# An antibody Fv against a Pseudovibrio DUF2780 protein

The target, a DUF2780 domain-containing protein from Pseudovibrio, or possibly one domain of it: MHYLIDRLTCKMDISQEQAEAAVGALLSYIAKQLNAAEMQRIFDRFPRAKDLVSQAESHETSGLLGGLASPMSSPEPLLAALSEMTSKGLSIEEIQEVARETVDFARERVGDHSVEELLEKVPGLRQII

The starting antibody Fv, with its heavy and light variable domains: VH: EVKLEESGGGLVQPGGSMKLSCATSGFTLSKAYIDWVRQSPEKGLEWVAEIDLFTEDVATYYAESVKGRFTISRDDSKRRVYLQMNTLRAEDTGIYYCTGIIGGKAAFAYWGQGTLVTVSA VL: DVVMTQTPLSLPVSLGNQASISCRSSQSLRRGNAISRLHWYLQKPGQSPKLLIYKVSKRYSGVPDRFSGSGSGTDFTLKISRVEAEDLGVYFCSQNEYRPYTFGSGTKLEIK

Here is the predicted structure of the unmutated complex.
């Protein structure tokens, strides 16, 4: 994940903070679609991903009235992730680039089969890549 | 300010070796992609090699025409990237530019001045 | 390999007139919904290439707004709305989505 963040900031005119927030929001979205065992296998392969998800979920909590409500669960988890990323200043075009680079990075590490299996379980991700 | 400066070109015989150097400044070398691109009248601009920014898992890539003969490397302490060229051929003649993917454009936004390599008997 | 084909190879133009340069790739540069990594460079005599347009249509810093890029898939265009003397030189398109990264053969823009 650290190499993914550096890769993004080399190829996109976004800050490291924006890249981390965007990847974290994307991974948090993916995690909501997977069971705990599936998500743990991702964390085993990409340990830094766990930190990014934790940071993203902490921001969701901070972005709501503290102590009054849980982070809003969108009926469309994809829309919640997109909203978080746009709140950090990313355009839709930049979000699509982040998503594509993240998937390409994963494909390079775990192969096409594993990535296609993931995309079948998270069809909204296929819509933005 | 990002700067790239090539050196080490010159005249060399076919089958010979030469090492090019690219001095870098104005960015974190371990967080950049650095490339060599050459230019000749016959082939125009031709990408040669790339070294990726992964400090622990440095990845290198080569054009098929130079694979096995050329080696790209870096020395972060000296802020330099190198192109070791072995078994040189006449077709390797050209101006060699140091460039890279730096600063978020995905394009080659920064180029050195170029260094001429002439492979001739 | 992705072959980049530019037309025309030579483009004589009167100062103040519009110029248009075409670039065609042998494979689609479409990256799903993401913008293509198709770029344009200008090389003046005795100089290194200089970035003009990156990611199809984005002007690099300091590039005048008379330069514009467009296109998708396999077909891309660079336009110069009013050619000035400083615009003369050789224009290259390039892709760096797929290794090996490749360049067009160039279009020489020259005074008619």
């Amino acid at each position: 994940m650290h190499y993914l963040i550096d890769r993004l900031t080399c190829k996109m005119d976004i800050s490291q903070e924006q890249a981390e927030a965007a990847v974290g929001a994307l991974l948090s979205y993916i995690a909501k679609q997977l069971n705990a065992a599936e998500m743990q296998r991702i964390f085993d392969r990409f340990p830094r991903a766990k930190d990014l998800v934790s940071q993203a979920e902490s921001h969701e909590t901070s972005g709501l009235l503290g102590g009054l409500a849980s982070p809003m669960s969108s009926p469309e988890p994809l829309l919640a992730a997109l909203s978080e990323m746009t709140s950090k200043g990313l355009s839709i075009e930049e979000i699509q680039e982040v998503a594509r680079e993240t998937v390409d990075f994963a494909r390079e590490r775990v192969g096409d089969h594993s990535v296609e299996e993931l995309l079948e379980k998270v069809p909204g991700l296929r819509q933005i890549i | 300010e990002v700067k790239l400066e090539e050196s080490g070109g010159g005249l060399v015989q076919p089958g010979g070796s030469m090492k090019l150097s690219c001095a870098t400044s104005g960015f974190t070398l371990s967080k950049a992609y650095i490339d060599w691109v050459r230019q000749s009248p016959e082939k125009g601009l031709e990408w040669v090699a790339e070294i990726d920014l992964f400090t622990e898992d440095v990845a290198t890539y080569y054009a098929e025409s130079v694979k096995g003969r050329f080696t790209i490397s870096r020395d972060d302490s000296k802020r330099r990237v190198y192109l070791q060229m072995n078994t040189l051929r006449a077709e390797d003649t050209g101006i060699y530019y140091c460039t890279g993917i730096i600063g978020g454009k995905a394009a080659f936004a920064y180029w050195g001045q170029g260094t001429l390599v002439t492979v001739s008997a | 390999d992705v072959v980049m084909t530019q037309t025309p190879l030579s483009l004589p133009v009167s100062l103040g007139n519009q110029a248009s340069i075409s670039c065609r790739s042998s494979q689609s540069l479409r990256r799903g919904n993401a913008i293509s990594r198709l770029h344009w460079y200008l090389q003046k005599p005795g100089q290194s290439p200089k970035l003009l347009i990156y990611k199809v249509s984005k002007r690099y810093s300091g590039v005048p707004d008379r330069f514009s890029g467009s296109g998708s898939g396999t077909d891309f265009t660079l336009k110069i709305s009013r050619v000035e003397a400083e615009d003369l030189g050789v224009y290259f398109c390039s892709q760096n989505e797929y290794r090996p990264y490749t360049f067009g053969s160039g279009t020489k823009l020259e005074i008619k």

All structures and binding outcomes below were predicted from models of the complex, and none was measured. Numbering is sequential along each chain and follows no antibody scheme. Binder residues are labeled heavy or light.

The site was mostly helical and rich in charge. In the starting model, the heavy chain covered the target's N-terminal region, from Y3 to the loop at M12 and D13. The light chain faced target E93, Q96, E97, R100 and E101, and also reached the C-terminus at I129. Target K11 lay where the two chains met.

## Heavy G103D + light N33E + light Y60F

This mutant was a poorer predicted binder than the starting design, the initial running best. Heavy G103 in CDR-H3 had only grazed target T9 and C10, and light Y60 had no stable contact. Light N33 in CDR-L1 had rested against target Q96 and hydrogen-bonded to the backbone of Q127 and I129. The mutant could not be placed reliably, so its new contacts were unknown. One possibility was that aspartate restricted a loop that relied on glycine's flexibility.

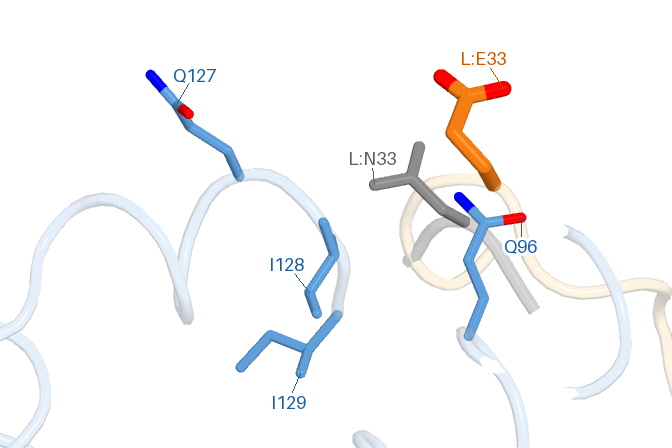
Light N33E near target Q96, Q127, I128 and I129, with the old side chain gray, the new one orange and target residues blue. In every panel, a dashed line is a polar contact in that particular model; a bond that most other predictions lack is treated as absent in the text.

## Light K55Q + light E97R

The pair was predicted to bind far worse than the running best. Light K55 in CDR-L2 had formed a salt bridge with target E97 and a hydrogen bond to the backbone of target K11. Glutamine can donate hydrogen bonds but has no charge. In CDR-L3, light E97 had sat near the like-charged target D104, so arginine might have seemed suitable, although target R100 and R107 made that region partly basic. No dependable model emerged to separate the two effects.

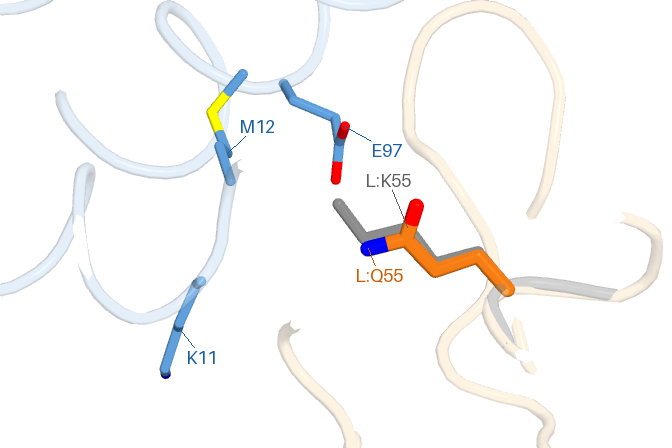
Light K55Q laid onto the earlier design's pose, with target K11, M12 and E97.

## Heavy T55R + light K58E

These mutations were predicted to impair binding severely. Heavy T55 in CDR-H2 had been at the fringe of target Y3, while light K58 in CDR-L2 had paired with target E93. The new binding mode was uncertain. Reversing the lysine's charge would set one carboxylate against another, a plausible penalty, though the bulky arginine could also have contributed.

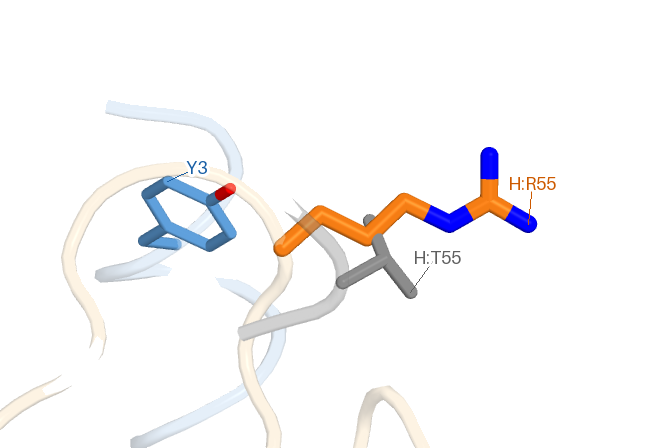
Heavy T55R beside target Y3.

## Heavy G103A + heavy K105R

This CDR-H3 mutant underperformed the running best in silico. Heavy K105 had made a salt bridge with target D13, and between the two mutated positions, heavy G104 had bonded backbone to backbone with target C10, M12 and D13. Such bonds demand precise geometry. An added methyl group or a broader cation might have disturbed it, but the complex was too poorly defined to tell.

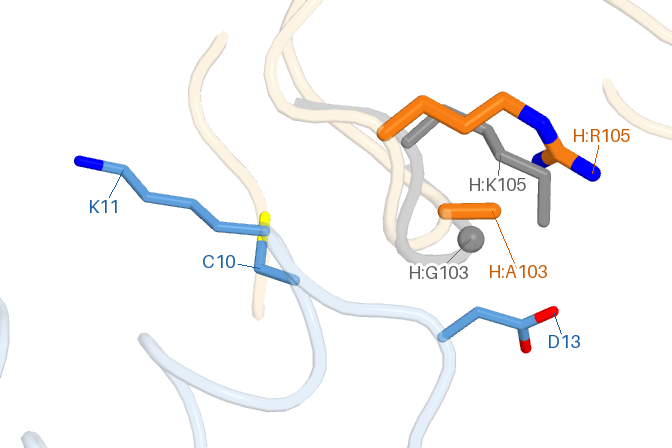
Heavy K105R and heavy G103A with target C10, K11 and D13.

## Heavy Y33W + light K55H

The result was a much poorer predicted binder than the running best, with no trustworthy pose. Heavy Y33 in CDR-H1 had lain against target C10 and K11, where tryptophan's larger ring may not have fitted. Histidine at light 55 is shorter than lysine and mostly neutral, so it was unlikely to preserve the salt bridge to target E97. Both mutations altered the surroundings of target K11, and their shares of the loss were unresolved.

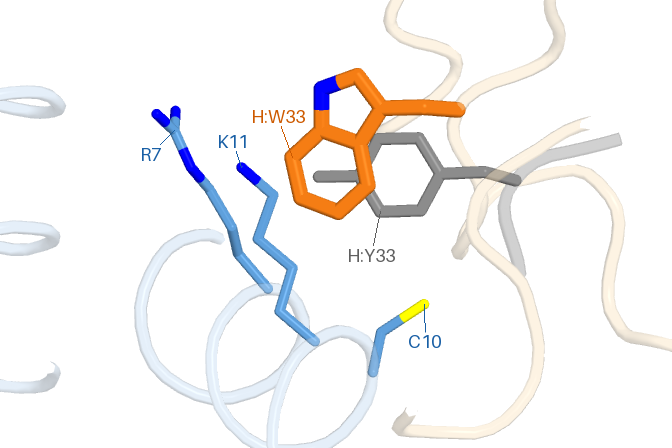
Heavy Y33W with target R7, C10 and K11.

## Light N33W + light K55S

Together these were predicted to be harmless, scarcely differing from the running best, which stayed in place. Light W33 still leaned on target Q96 but lacked the asparagine's hydrogen bonds, while neighboring light G32 picked up a backbone bond to target I129. Light S55 made no lasting contact.

CDR-H3 also adjusted. Heavy I101 settled against target K11, and heavy A106 exchanged its packing on that residue for a backbone hydrogen bond. Heavy G104 lost its bond to target M12, and heavy K105 its salt bridge to D13. The gains may have offset the losses, and lysine at light 55 was evidently dispensable in this setting.

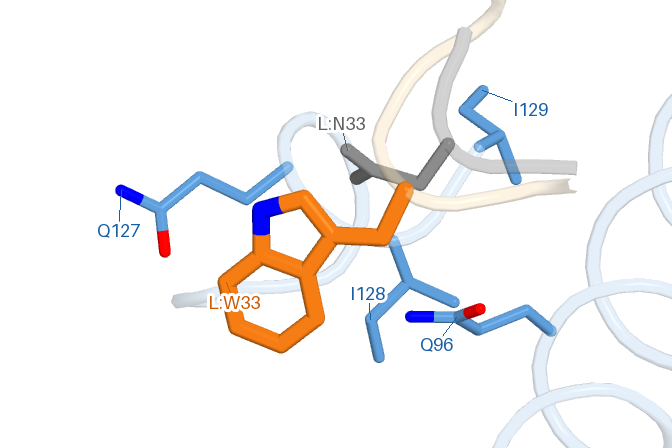
Light N33W with target Q96, Q127, I128 and I129.

## Heavy K31I + heavy G103N

This combination was predicted to be very harmful relative to the running best. Heavy K31 in CDR-H1 had both packed against target D6 and formed a salt bridge with it. Isoleucine would leave that acid without its partner, and asparagine again put a side chain at heavy 103. Either explanation remained an inference, since the mutant found no convincing orientation.

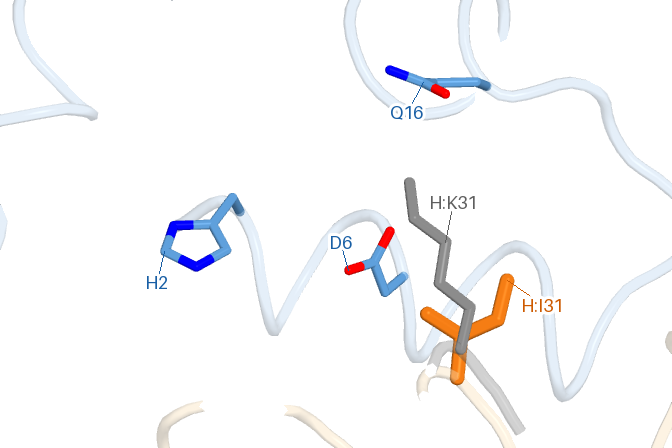
Heavy K31I with target H2, D6 and Q16.

## Heavy I101L + heavy K105H + light I35R

Predicted binding fell far below that of the running best. Heavy I101 had only brushed target C10 and K11, and histidine at heavy 105 would probably weaken the pairing with target D13. Light I35 in CDR-L1 had packed against target E93 and E97. Arginine might appear a natural match for those glutamates, but their side chains also offer methylene surface to a compact hydrophobic residue. No reliable structure showed where the arginine went.

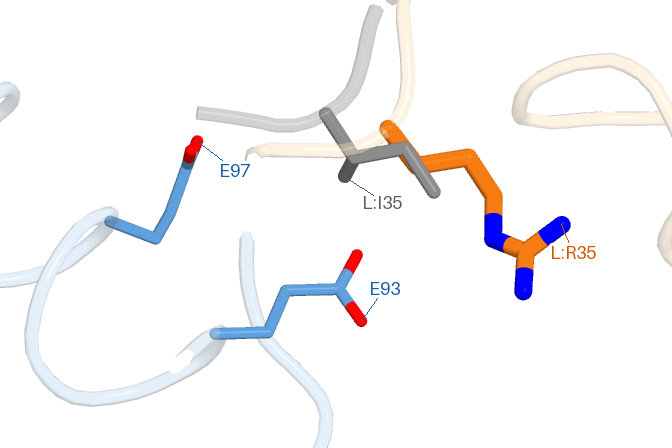
Light I35R beside target E93 and E97.

## Heavy K31R + heavy Y33F + heavy G104R

The triple mutant underperformed the running best by a wide margin in silico, and its contacts could not be established. Arginine at heavy 31 retained the charge facing target D6, and phenylalanine retained the ring that had met C10 and K11, without its hydroxyl. Heavy G104R was chemically the most drastic change. It placed a long side chain where the two backbones had approached closely, making crowding a reasonable but untested explanation.

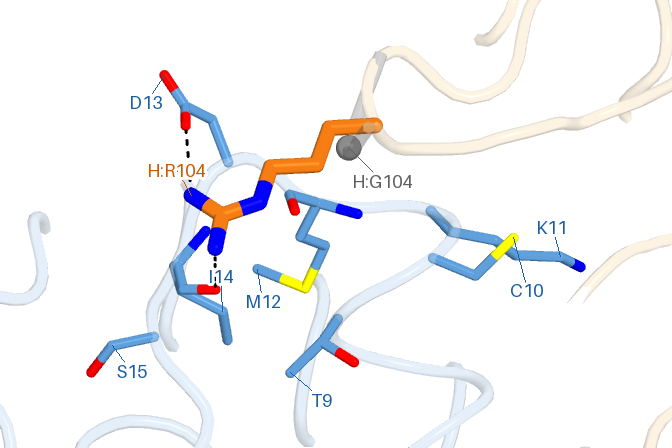
Heavy G104R beside the target stretch from T9 to S15.

## Heavy I101L + heavy K105H

This pair was predicted to bind worse than the running best, again without a well-defined complex. Reshaping the side chain near target C10 and K11 while weakening the charge opposite D13 was thus unfavorable even without light I35R. The loss had been larger with that mutation included, which suggested that the arginine did additional harm, perhaps by spoiling the isoleucine's packing.

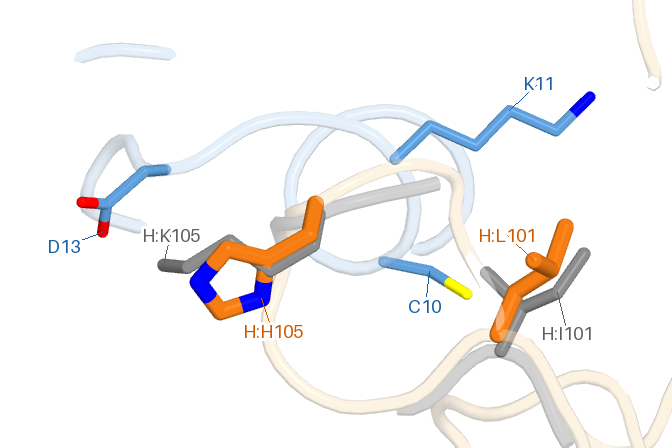
Heavy K105H and heavy I101L with target C10, K11 and D13.

## Heavy Y33D + heavy G103L + light K58E

These three mutations gave a far poorer predicted binder than the running best. Aspartate at heavy 33 offered a charge complementary to target K11 but removed the ring that had covered C10 and K11. Leucine added bulk to CDR-H3, and light E58 again brought an acid toward target E93. With several plausible liabilities and no credible pose, none could be singled out.

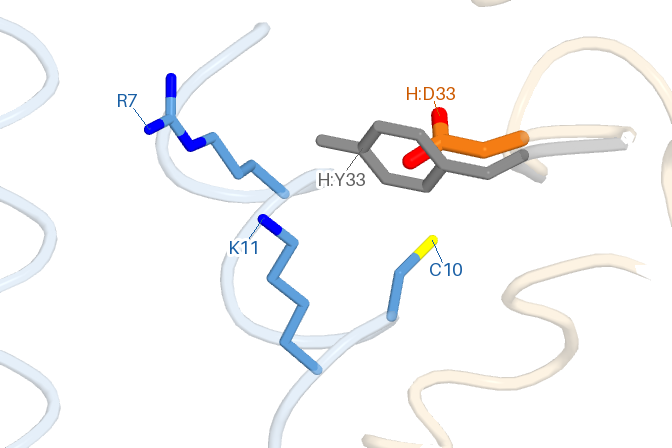
Heavy Y33D superimposed on the earlier design's pose, with target R7, C10 and K11.

## Heavy K31D + heavy F54Y + light R31Y

This set was predicted to impair binding greatly compared with the running best. Heavy K31D turned an attraction to target D6 into a likely repulsion. Light R31 in CDR-L1 had lain along target R100 and paired with E101, and tyrosine could not supply that charge. Heavy F54, which had packed against target Y3, gained a hydroxyl. The loss of charge pairing on both chains was a likely cause, though the modeled arrangement was too uncertain to confirm it.

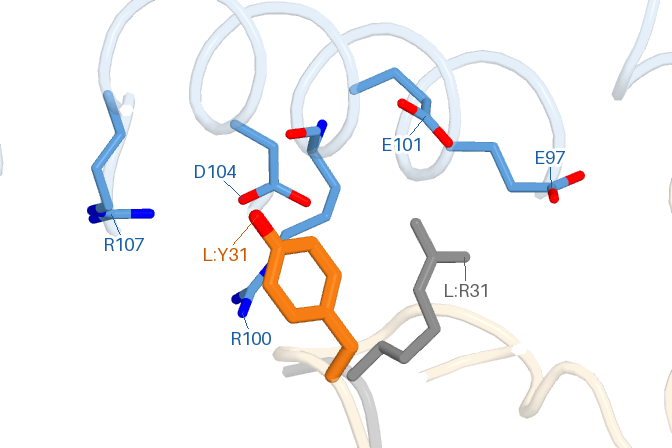
Light R31Y placed on the earlier design's pose, with target E97, R100, E101, D104 and R107.

## Heavy Y33R + heavy E56D

Here too the mutant was predicted to bind much worse than the running best, and it could not be positioned with confidence. Arginine at heavy 33 would bring positive charge near target R7 and K11. Heavy E56 in CDR-H2 had hydrogen-bonded to target Y3, which the shorter aspartate might not reach. Every replacement of heavy Y33 had now accompanied a large loss, hinting that tyrosine fitted particularly well, although it was never changed alone.

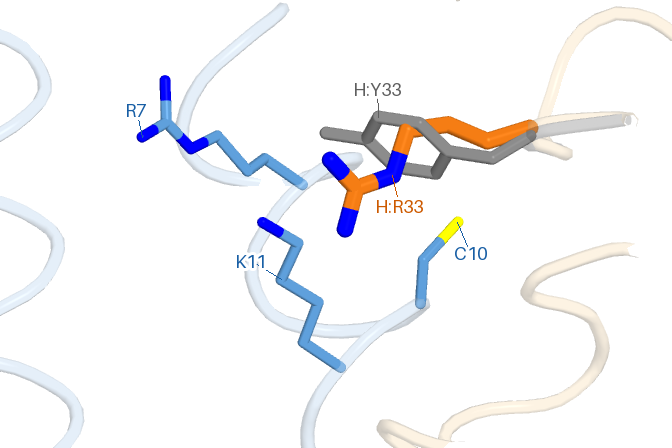
Heavy Y33R overlaid on the earlier design's pose, with target R7, C10 and K11.

## Heavy I34M + heavy L53P + light N33E

This mutant far outperformed the starting design in silico and became the running best, with all three mutations carried forward. Heavy 34 had no persistent target contact as either isoleucine or methionine. Heavy P53 gave up the leucine's packing on target D6 and only skimmed Y3. Next to it, however, heavy F54 gained packing against target C10 and a hydrogen bond from its backbone to target R109. Proline restricts the backbone and may have shaped CDR-H2 to present that ring better.

Light E33 kept the packing on target Q96 and the backbone-to-backbone bond with I129, but lost the asparagine's side-chain hydrogen bonds. Light A34 left target E97, and light R37 came near the like-charged target R100. Since N33E had also appeared in an unfavorable mutant, it did not guarantee a gain, and no variant isolated the source of this one.

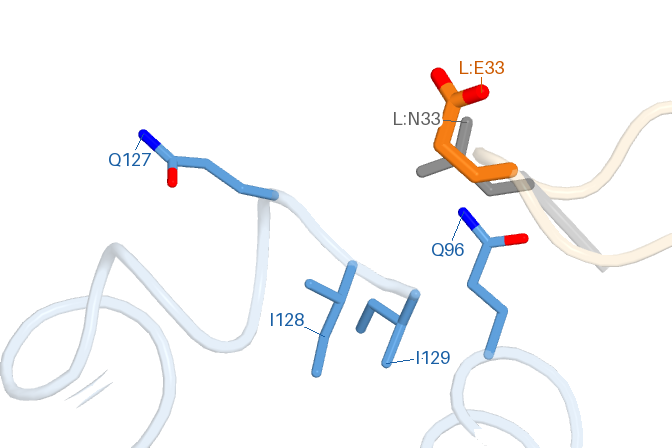
Light N33E with target Q96, Q127, I128 and I129.

## Heavy K31R + light K58M

These mutations were predicted to leave binding about the same as in the new running best, and they were not kept. Heavy R31 preserved the salt bridge to target D6, though not the packing, while light M58 lost the pairing with target E93. Heavy I101 replaced heavy A106 against target K11. Light I35 also lost its contact with target E97, and light K55 its bond to the K11 backbone.

The tolerance of methionine suggested that removing the charge at light 58 cost less than reversing it, although the glutamate mutants had different backgrounds and accompanying mutations.

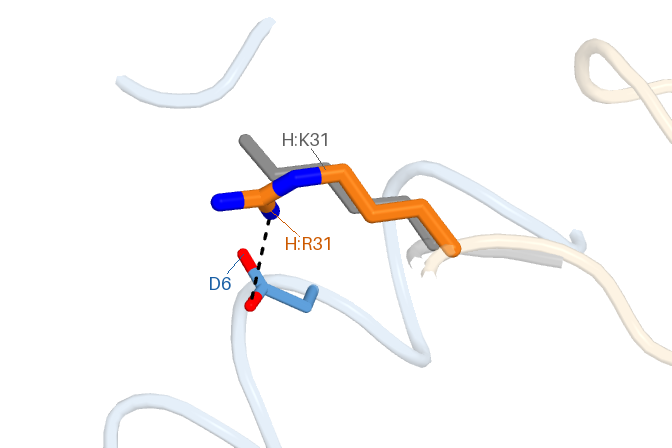
Heavy K31R with target D6.

## Light R30Q + light Y60F

This pair was predicted to improve binding over the running best and was adopted. Neither position, in CDR-L1 and CDR-L2 respectively, held a steady target contact before or after. Elsewhere, light G32 gained a backbone bond to target I129, and light R37 packed against target R100. Removing a positive charge from an arginine-rich loop might have helped it settle beside R100, but direct contacts did not explain the gain.

Both N33E and Y60F from the first mutant had now appeared in improved designs. That cast suspicion on heavy G103D, with the caveat that the backgrounds differed.

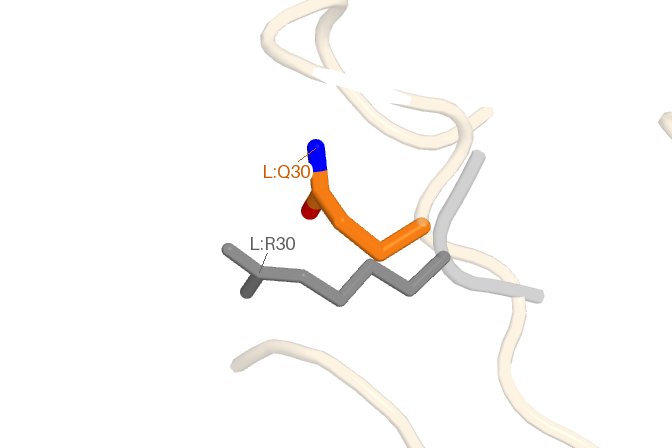
Light R30Q, with no target residue close enough to be drawn.

## The final design

The last mutant was the overall best: VH: EVKLEESGGGLVQPGGSMKLSCATSGFTLSKAYMDWVRQSPEKGLEWVAEIDPFTEDVATYYAESVKGRFTISRDDSKRRVYLQMNTLRAEDTGIYYCTGIIGGKAAFAYWGQGTLVTVSA VL: DVVMTQTPLSLPVSLGNQASISCRSSQSLQRGEAISRLHWYLQKPGQSPKLLIYKVSKRFSGVPDRFSGSGSGTDFTLKISRVEAEDLGVYFCSQNEYRPYTFGSGTKLEIK

It carried heavy I34M + heavy L53P + light R30Q + light N33E + light Y60F and was a far better predicted binder than the start. In its confidently modeled interface, heavy F54 lay against target D6, R7 and C10, and heavy E56 against Y3. Light E33 packed on target Q96 and I128 and made backbone hydrogen bonds to both. Light R31 now paired with target D104, and light E97 with target R100.

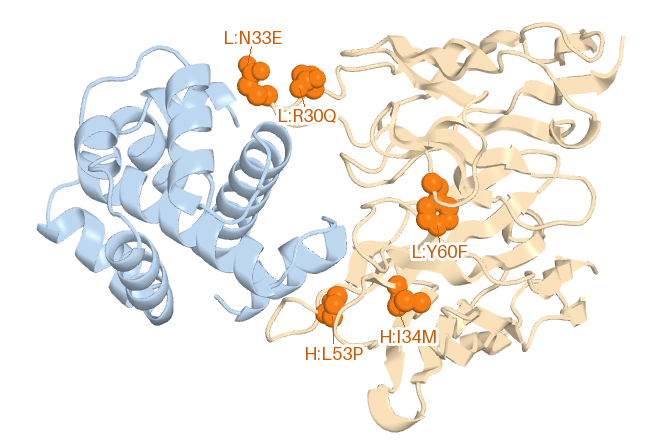
The whole final complex, with the target pale blue, the binder pale orange and the side chains that differ from the start as orange spheres.

## What the target wanted from a binder

On the heavy chain, the predictions favored tyrosine at 33 and phenylalanine at 54 around target C10, with positive side chains at 31 and 105 facing target D6 and D13. They favored glycines at 103 and 104, where CDR-H3 met the target backbone.

On the light chain, the preferred model had a compact hydrophobic residue at 35 against target E93 and E97, and backbone bonds from 32 and 33 to the target's C-terminus. Basic residues at light 31, 37, 55 and 58 met target D104, E101, E97 and E93, respectively, while the acid at light 97 met target R100. The lysines at light 55 and 58 could each be lost in some settings.

The predictions argued against reversing these charges, enlarging the CDR-H3 glycines, replacing heavy Y33 or putting arginine at light 35. The gains came with mutations at the edge of the interface or away from it that left the central contact residues in place. Because every mutant combined several changes, these preferences were firmer for the combinations than for any single residue.